User: The target is a CUB domain-containing protein from Nippostrongylus brasiliensis, possibly just one domain of it, and the binder is an antibody Fv.

Target sequence: MQSLAVRVGYGNSMRDDFDLCHYWIKAQPGKKVQVTIRQISYGYGIDGCVFGGVELKPAKNATTPGYRFCNHNDKEKVITSEGELMPVTVFGRASVMQTILMYKAI

Starting Fv: VH: EVKLVESGGGLVKPGGSLKLSCAASGFTLSSYYMSWVRQTADKRLEWVASILNGGYTYYSGSVKGRFTISRDIARNILYLQMSSLRSEDTAMYYCAREEYRYFALDHWGQGTLVTVSS VL: DVVVTQTPLSLPVSLGDQASISCRSSEVMRDADGNALIEWYLQKPGQSPKLLIYKASNRYPGVPDRFSGSGSGTDFTLKISRVEAEDLGVYYCFDANLESPKFGGGTKLEIK

Backbone model:
């Protein structure tokens, strides 16, 4: 079990462009990636995550839409990849958002 | 020049209440994460509470439900409201700033002493 | 709860010696670049703590290069290559866990 702590966003100003963090969680061959959302900062839970959030893309097909999470009530949700790779994008364009993901190979 | 000045400490009886203040200058509180850290007489340090720049708050288990961290953004003041005080809350209370890119407490005040005693 | 164990509790040295302080944490968080959220602080007598090392191995601006941090997994070390008089005081390891931050018990660096 490993943890990923990510902070994205801006101080007191909102911008039109997103501050982004891209990370690829990769398991050993033959294993899958299980990600648990430990924390998402309060204040970004708006429809469509228009101010920021976390996107997880568990599907092998890159054209398949990912899951987006931006509410502090999304904590403890678990997403498992179909293959060895879980692409993660954390994004924000308002106040700095803090996200904690826990992950392991299964 | 970043400065943090704590005030409001003093002697209080068990079960009492006290409100600490931390006046910040040289930066805007709402652009940083802020914490209270306390130091007991044996020199042990204990994190007490944090408030993130978006307003989300965290508390140590030892103070949760009894202490409230808050801030006045317009006056640039951080607060710690302490209630139901116990003798084990006796400590020097520091406010500290966290630079979010470092995940670290890069500036500390001089502290204010709280003594909880009969 | 996170448990942070720091050794030794007291470290007597002569000026010019190398000093080494150990820290073990039961849970270590990492940032997106893989850096452990482990920090070192120095509290000199009569002062508040000051940041020395962040993310396990990065010196805070203005910290002399005789201070170095290292570690992996759950085990971390602060080294001082040549102790000077201004280095005396209490060193604290800090697990900057974003839910349950914890300080180690401290290591007093003092003259033999």
């Amino acid at each position: 079990m490993q943890s990923l702590a990510v902070r994205v966003g801006y101080g007191n100003s909102m911008r039109d462009d997103f501050d982004l963090c891209h990370y690829w969680i990769k398991a050993q061959p033959g294993k899958k990636v299980q990600v648990t959302i430990r924390q998402i900062s309060y204040g970004y839970g708006i429809d469509g995550c228009v101010f920021g959030g976390v996107e997880l893309k568990p599907a092998k097909n890159a054209t398949t839409p990912g899951y987006r999470f931006c509410n502090h009530n999304d904590k403890e949700k678990v997403i498992t990849s179909e293959g060895e790779l879980m692409p993660v994008t954390v994004f924000g364009r308002a106040s700095v958002m803090q996200t904690i993901l826990m992950y392991k190979a299964i | 020049e970043v400065k943090l000045v704590e005030s409001g400490g003093g002697l209080v009886k068990p079960g009492g209440s006290l409100k600490l203040s931390c006046a910040a200058s040289g930066f805007t509180l709402s652009s940083y994460y802020m914490s209270w850290v306390r130091q007991t007489a044996d020199k042990r340090l204990e994190w007490v509470a944090s408030i993130l720049n978006g307003g989300y708050t965290y508390y140590s288990g030892s103070v949760k439900g009894r202490f409230t961290i808050s801030r006045d953004i317009a006056r640039n003041i951080l607060y710690l409201q302490m209630s139901s005080l116990r003798s084990e809350d006796t400590a020097m209370y520091y406010c500290a700033r966290e630079e979010y890119r470092y995940f670290a407490l890069d500036h500390w005040g001089q502290g204010t002493l709280v003594t909880v005693s009969s | 709860d996170v448990v942070v164990t720091q050794t030794p509790l007291s470290l007597p040295v002569s000026l010019g010696d190398q000093a080494s302080i150990s820290c073990r944490s039961s849970e270590v968080m990492r940032d997106a670049d893989g850096n452990a959220l482990i920090e070192w602080y120095l509290q000199k007598p009569g002062q508040s703590p000051k940041l020395l090392i962040y993310k396990a191995s990065n010196r805070y601006p203005g910290v002399p290069d005789r201070f170095s941090g290292s570690g992996s997994g759950t085990d971390f070390t602060l080294k001082i290559s040549r102790v000077e008089a201004e280095d005396l005081g209490v060193y604290y390891c800090f697990d900057a866990n974003l839910e349950s931050p914890k300080f180690g018990g401290g290591t007093k660096l003092e003259i033999k």

Where is the site?

Advisor: It covers target strands bearing Ala5, Arg7, Arg38, Gln98 and Ile100, along with nearby residues such as Tyr42 and Val96. Numbering is sequential along each chain, not by an antibody scheme. All structures and binding changes here are computed, not measured. Each mutant is compared with the template, the best design so far, and succeeds it only if predicted to bind better.

User: Does VH Ser31Glu + VL Leu98Ile reduce binding?

Advisor: Yes, the prediction is that it does. VH Ser31 in CDR-H1 only grazes target Asn12, while VL Leu98 in CDR-L3 nestles against target Ala5, Gln98 and Ile100. The mutant cannot be placed reliably, so the new charge and the shifted branch cannot be judged separately.

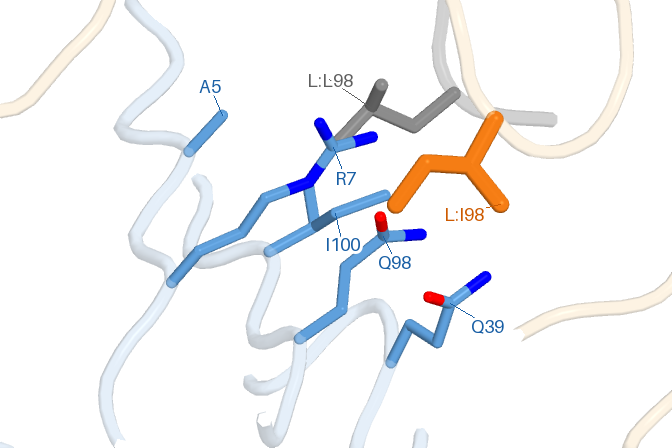
VL Leu98Ile, overlaid on the template's pose near target Ala5, Gln98 and Ile100, with the old side chain gray, the new one orange and target residues blue. The close-ups each come from a single predicted structure, whose polar contacts are dashed; a bond that most other predictions lack is treated as absent in the text.

User: Does VL Glu99Ser lose or gain affinity?

Advisor: It loses predicted affinity. This CDR-L3 glutamate forms a salt bridge with target Arg38 and lies against target Ile100. The mutant's pose is uncertain, but serine presumably lacks both the charge and the reach for that job.

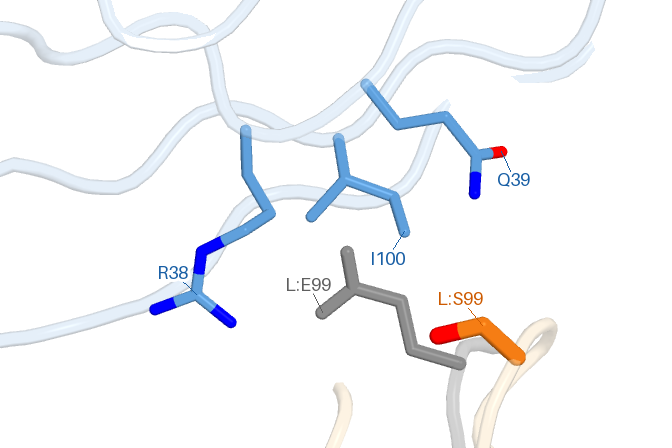
VL Glu99Ser, overlaid on the template's pose beside target Arg38 and Ile100.

User: Say whether VH Tyr33Leu + VL Leu98Ile raises binding.

Advisor: It doesn't; predicted binding is about flat. VH Tyr33 in CDR-H1 rests against target Arg7, which leucine only brushes. VL Ile98 keeps target Gln98 and Ile100 but lets go of Ala5, which VH Phe103 and VL Met29 pick up, perhaps compensating.

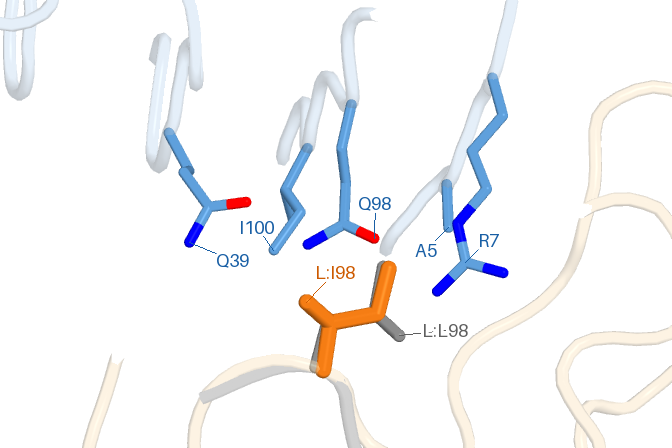
VL Leu98Ile with target Ala5, Gln98 and Ile100.

User: Is VL Ala32Tyr deleterious to binding?

Advisor: Yes, it is predicted to be. This CDR-L1 alanine lightly touches target Leu4, Ala5, Val6, Cys21 and Tyr23. A large ring may not fit there, though the mutant has no dependable pose to show it.

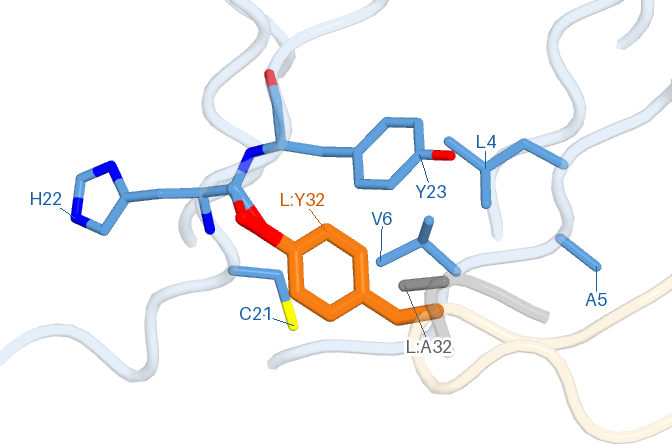
VL Ala32Tyr among target Leu4, Cys21 and Tyr23.

User: Does VH Asn53Phe outperform the template?

Advisor: No, they are predicted to perform alike. The CDR-H2 asparagine skims target Tyr10, Gly11 and Val96. Phenylalanine settles against target Tyr42, Ser95 and Val96, with a backbone hydrogen bond to Tyr42, yet the added contact brings no clear benefit.

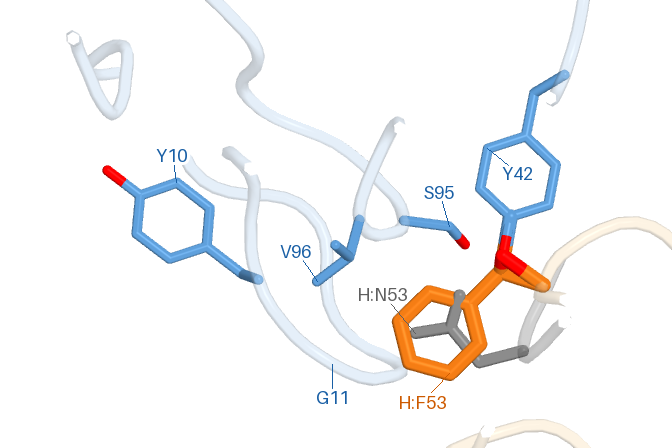
VH Asn53Phe near target Tyr42, Ser95 and Val96.

User: Does VL Glu99Arg reduce binding?

Advisor: Yes, predicted binding falls, and the pose is unresolved. The salt-bridge partner of target Arg38 becomes another positive charge. Arginine has the length serine lacks, so the two mutants together suggest that the negative charge matters.

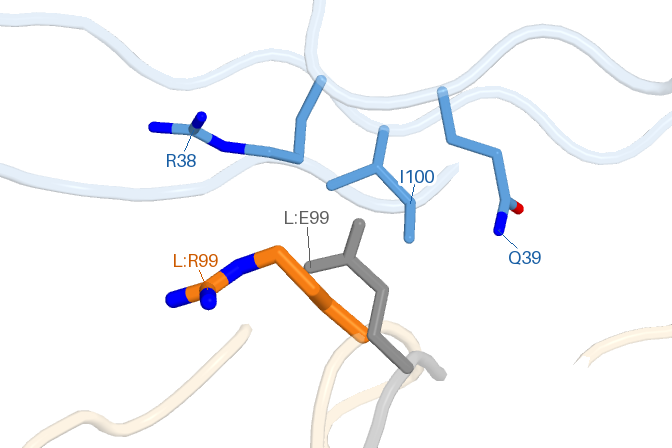
VL Glu99Arg beside target Arg38 and Ile100.

User: Does VH Glu98Gln + VL Ala32Pro lose or gain affinity?

Advisor: It loses a great deal of predicted affinity. VH Glu98 in CDR-H3 forms a salt bridge with target Arg7, which neutral glutamine cannot. Proline may also distort CDR-L1 near target Ala5. With no trustworthy pose, either could be responsible.

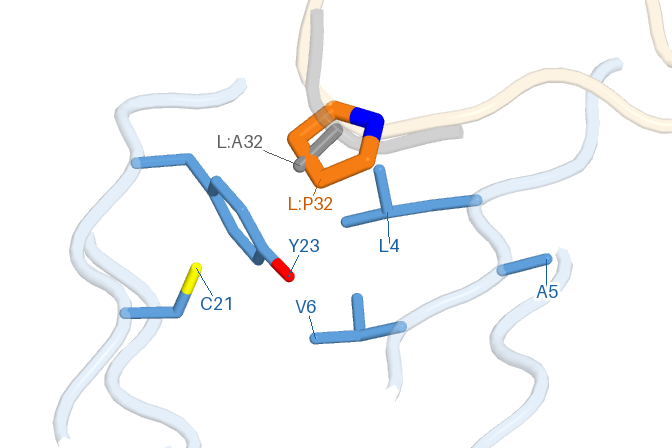
VL Ala32Pro near target Leu4, Ala5 and Tyr23.

User: Say whether VH Phe103Tyr + VL Arg30Lys raises binding.

Advisor: It doesn't; it lowers predicted binding. VH Phe103 in CDR-H3 leans on target Arg7, and VL Arg30 in CDR-L1 hydrogen-bonds to target Ala5, backbone to backbone. Both replacements are conservative, and the uncertain pose leaves the loss unexplained.

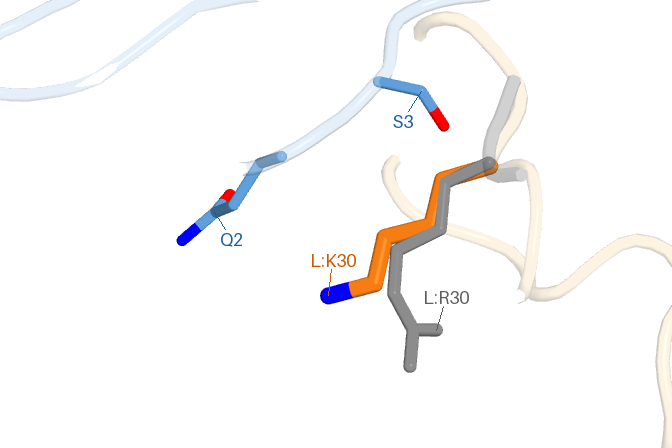
VL Arg30Lys, overlaid on the template's pose near target Gln2 and Ser3.

User: Is VH Tyr56Trp + VH Tyr100Pro deleterious?

Advisor: Yes, according to the prediction. VH Tyr56 in CDR-H2 meets target Tyr42. VH Tyr100 in CDR-H3 covers target Arg7 and Val96 and makes a backbone hydrogen bond to Arg7. Proline removes the aromatic ring and backbone NH, a plausible cost, but the pose is unclear and tryptophan may contribute.

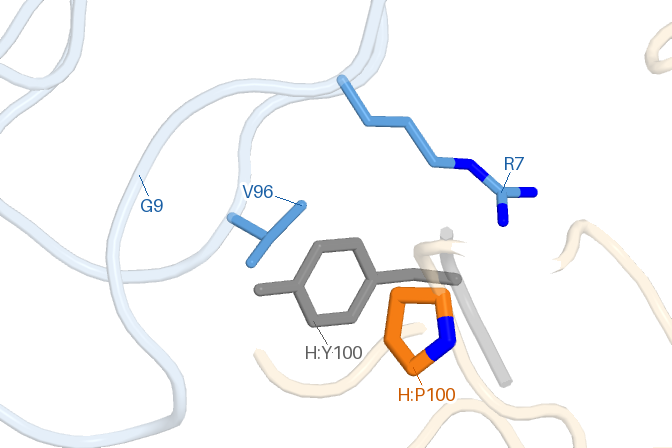
VH Tyr100Pro with target Arg7, Gly9 and Val96.

User: Does VH Thr28Asp + VH Phe103Ser outperform the template?

Advisor: No, it is predicted to underperform badly. VH Thr28 in CDR-H1 has no lasting target contact, so stripping the VH Phe103 ring from target Arg7 is the likelier cause. That is an inference from a paired change with no reliable pose.

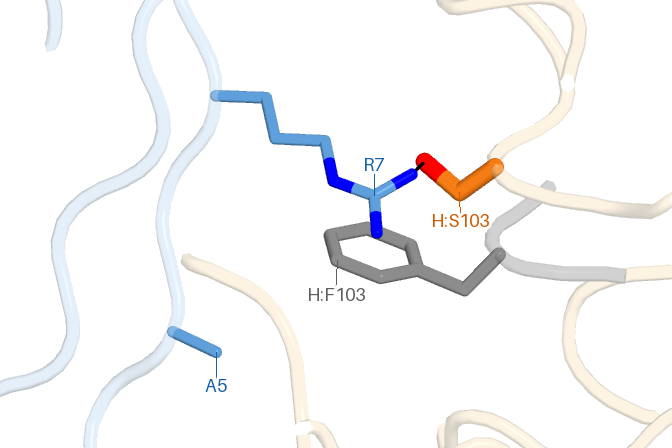
VH Phe103Ser near target Ala5 and Arg7.

User: Does VH Thr28Leu + VH Tyr33Trp reduce binding?

Advisor: Yes, a reduction is predicted. VH Thr28 again has no steady contact to lose, while tryptophan may be too bulky for the tyrosine's place against target Arg7. The pose is too doubtful to confirm this.

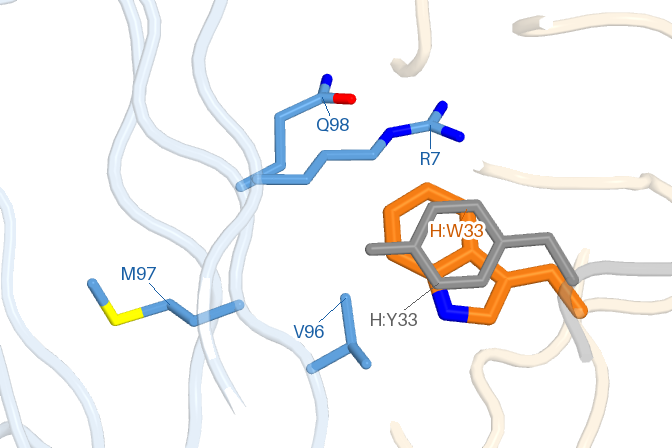
VH Tyr33Trp with target Arg7, Val96 and Gln98.

User: Does VH Tyr33Phe + VH Tyr58Phe lose or gain affinity?

Advisor: It gains substantially in predicted affinity and becomes the template. VH Phe33 keeps target Arg7 and adds Val96. In CDR-H2, VH Tyr58 has no steady contact, and phenylalanine just reaches target Gln98. VH Ser31 and VH Asn53 gain hydrogen bonds to the backbones of target Gly11 and Tyr10, respectively. Shedding the hydroxyls may let the heavy chain sit closer, but neither replacement can be credited alone.

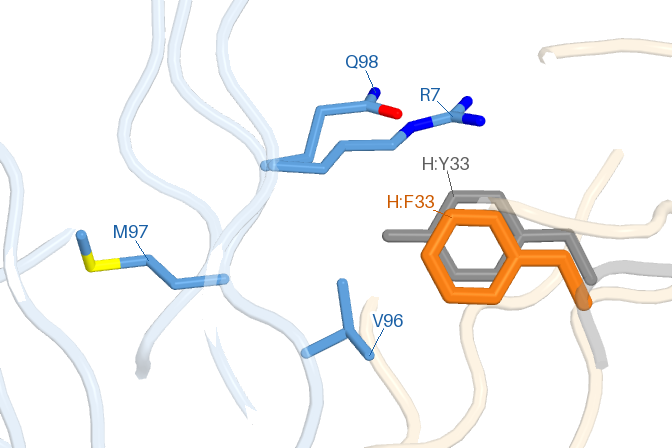
VH Tyr33Phe with target Arg7, Val96 and Gln98.

User: Say whether VH Ser30Pro + VL Ala32Ile raises binding.

Advisor: It doesn't; predicted binding drops. VH Pro30 in CDR-H1, like the serine, only skims the target's Gly11 loop. VL Ile32 presses more firmly than alanine on target Leu4, Cys21 and Tyr23. However, VH Ser31 loses its bond to target Gly11 and VH Tyr56 its contact with target Gln39, which may outweigh that.

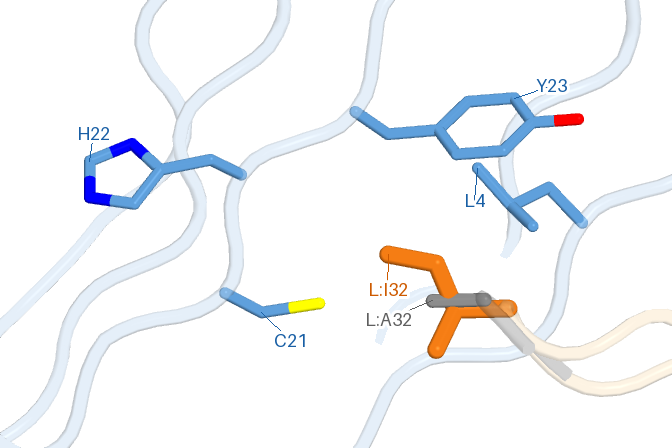
VL Ala32Ile against target Leu4, Cys21 and Tyr23.

User: Is VH Phe58Thr deleterious?

Advisor: No; it is predicted to be advantageous, and it joins VH Phe33 in the new template. A faint contact with target Gln98 gives way to a faint one with target Gln39. A small polar residue may suit this polar edge, though the contacts do not explain the gain.

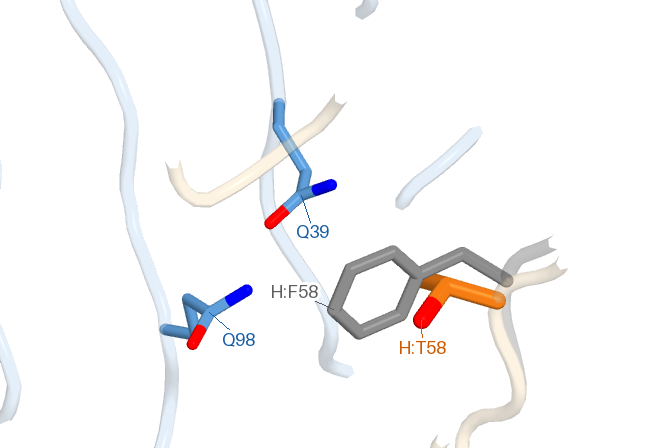
VH Phe58Thr near target Gln39 and Gln98.

User: Does VL Arg30Gly outperform the template?

Advisor: No, it underperforms in the prediction. The backbone hydrogen bond with target Ala5 survives, so the contacts give no reason. Glycine may leave CDR-L1 too flexible, or the arginine side chain may help in some less direct way.

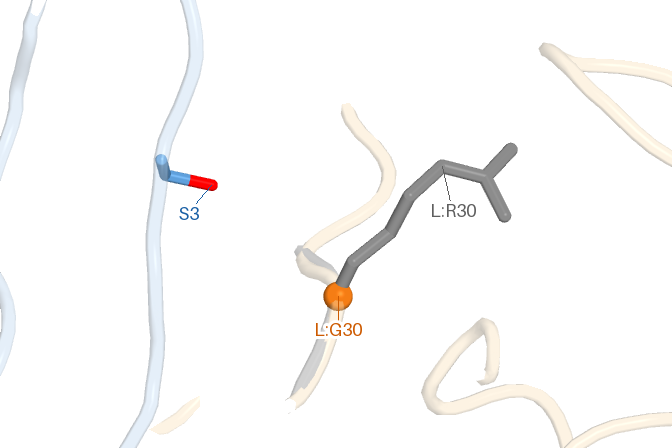
VL Arg30Gly beside target Ser3.

User: Does VH Leu52Arg + VL Asp31Tyr reduce binding?

Advisor: Yes, the predicted reduction is large, and the Fv adopts a different pose. In CDR-H2, VH Leu52 rests on target Gln98, whereas arginine hydrogen-bonds to target Ser41. In CDR-L1, VL Asp31 grazes target Leu4 and Ala5, whereas tyrosine lies against target Arg7 and Val8 and hydrogen-bonds to Asp19 and the Gly9 backbone. These contacts apparently cannot make up for the original fit.

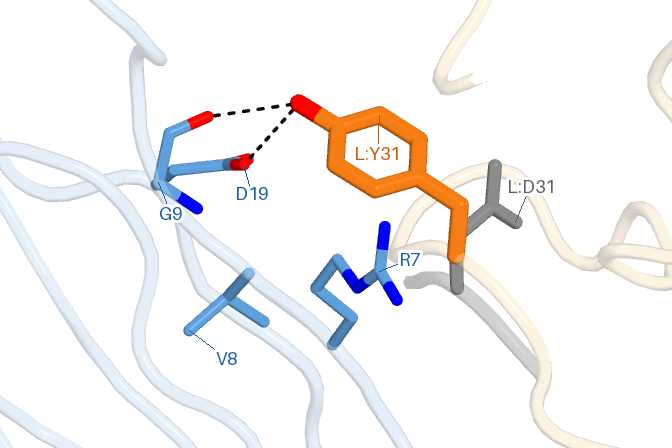
VL Asp31Tyr with target Arg7, Val8, Gly9 and Asp19, the template overlaid on the new pose.

User: Does VH Thr58Tyr + VL Leu98Tyr lose or gain affinity?

Advisor: It loses heavily in predicted affinity. VH Tyr58, like threonine, only brushes target Gln39. VL Tyr98 keeps target Ile100 but gives up Ala5 and Gln98, suggesting that a ring fits leucine's niche poorly. VH Tyr56 gains target His72, but VH Asn53 loses its bond to target Tyr10, and VL Glu99 slips off target Ile100. Restoring tyrosine at VH 58 may share the blame.

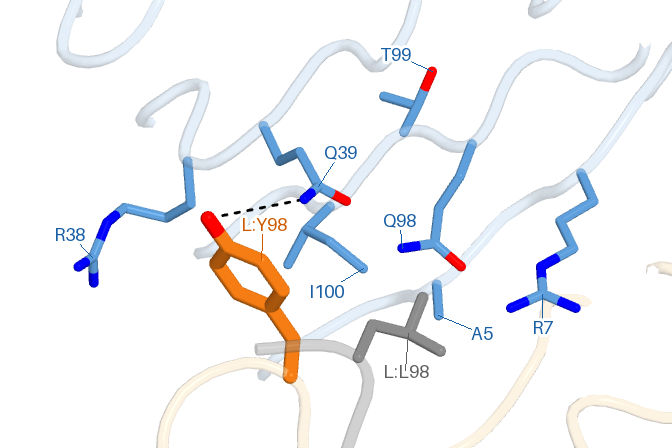
VL Leu98Tyr with target Ala5, Gln98 and Ile100.

User: Say whether VL Asp31Met raises binding.

Advisor: It doesn't; it lowers predicted binding sharply. Methionine turns aspartate's light touch into closer contact with target Ala5 and Val6. The backbone bond to target Ala5 shifts from VL Arg30 to VL Ala32, which also meets target Tyr23. VL Leu98 loses target Ala5, while VH Tyr56 gains target His72. The aspartate may therefore help hold CDR-L1 in register.

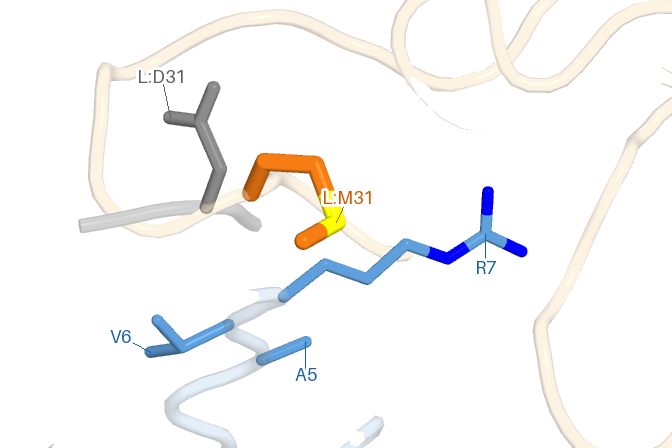
VL Asp31Met with target Ala5, Val6 and Arg7.

User: Which design is best overall?

Advisor: The one carrying VH Tyr33Phe + VH Tyr58Thr. It is predicted to bind far better than the starting Fv, with a confidently modelled interface.

Final Fv: VH: EVKLVESGGGLVKPGGSLKLSCAASGFTLSSYFMSWVRQTADKRLEWVASILNGGYTTYSGSVKGRFTISRDIARNILYLQMSSLRSEDTAMYYCAREEYRYFALDHWGQGTLVTVSS VL: DVVVTQTPLSLPVSLGDQASISCRSSEVMRDADGNALIEWYLQKPGQSPKLLIYKASNRYPGVPDRFSGSGSGTDFTLKISRVEAEDLGVYYCFDANLESPKFGGGTKLEIK

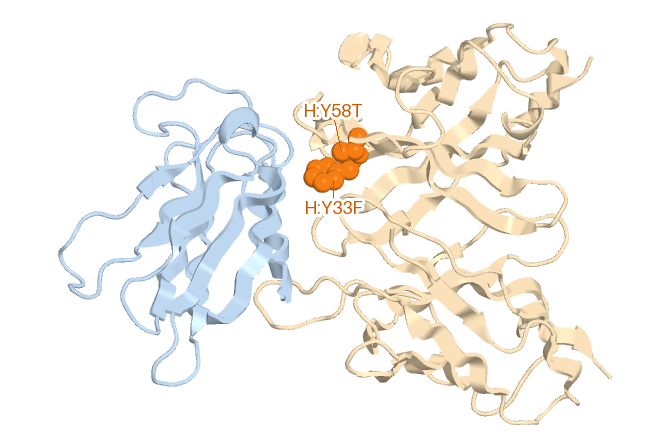
The whole final complex, with the target pale blue, the binder pale orange and the side chains that differ from the start as orange spheres.

User: What does this target want from a binder?

Advisor: The predictions favor acidic partners for its arginines: VH Glu98 for Arg7 and VL Glu99 for Arg38. They also favor rings around target Arg7, from VH Phe33, VH Tyr100 and VH Phe103, the first two extending to target Val96. Aliphatic side chains cover the neighboring strands, with VH Leu52 on target Gln98, VL Met29 on target Ile100, and VL Leu98 on both and on target Ala5.

At the edges, VH Ser31 hydrogen-bonds to target Asn12, VH Asn53 to the backbones of target Tyr10 and Val96, and VH Tyr56 rests on target Gln39 and Ser41. Threonine is preferred to phenylalanine at VH 58. CDR-L1 does best keeping VL Arg30, Asp31 and Ala32, with its backbone bond to target Ala5.

The clearest things to avoid are removing the charge at VL 99, glycine at VL 30, and bulky hydrophobic residues at VL 31 or 32. Paired mutants also caution against losing the CDR-H3 rings or glutamate, or enlarging VH 33, VH 52 or VL 98. Extra contact alone does not earn better predicted binding here, especially when it displaces existing hydrogen bonds.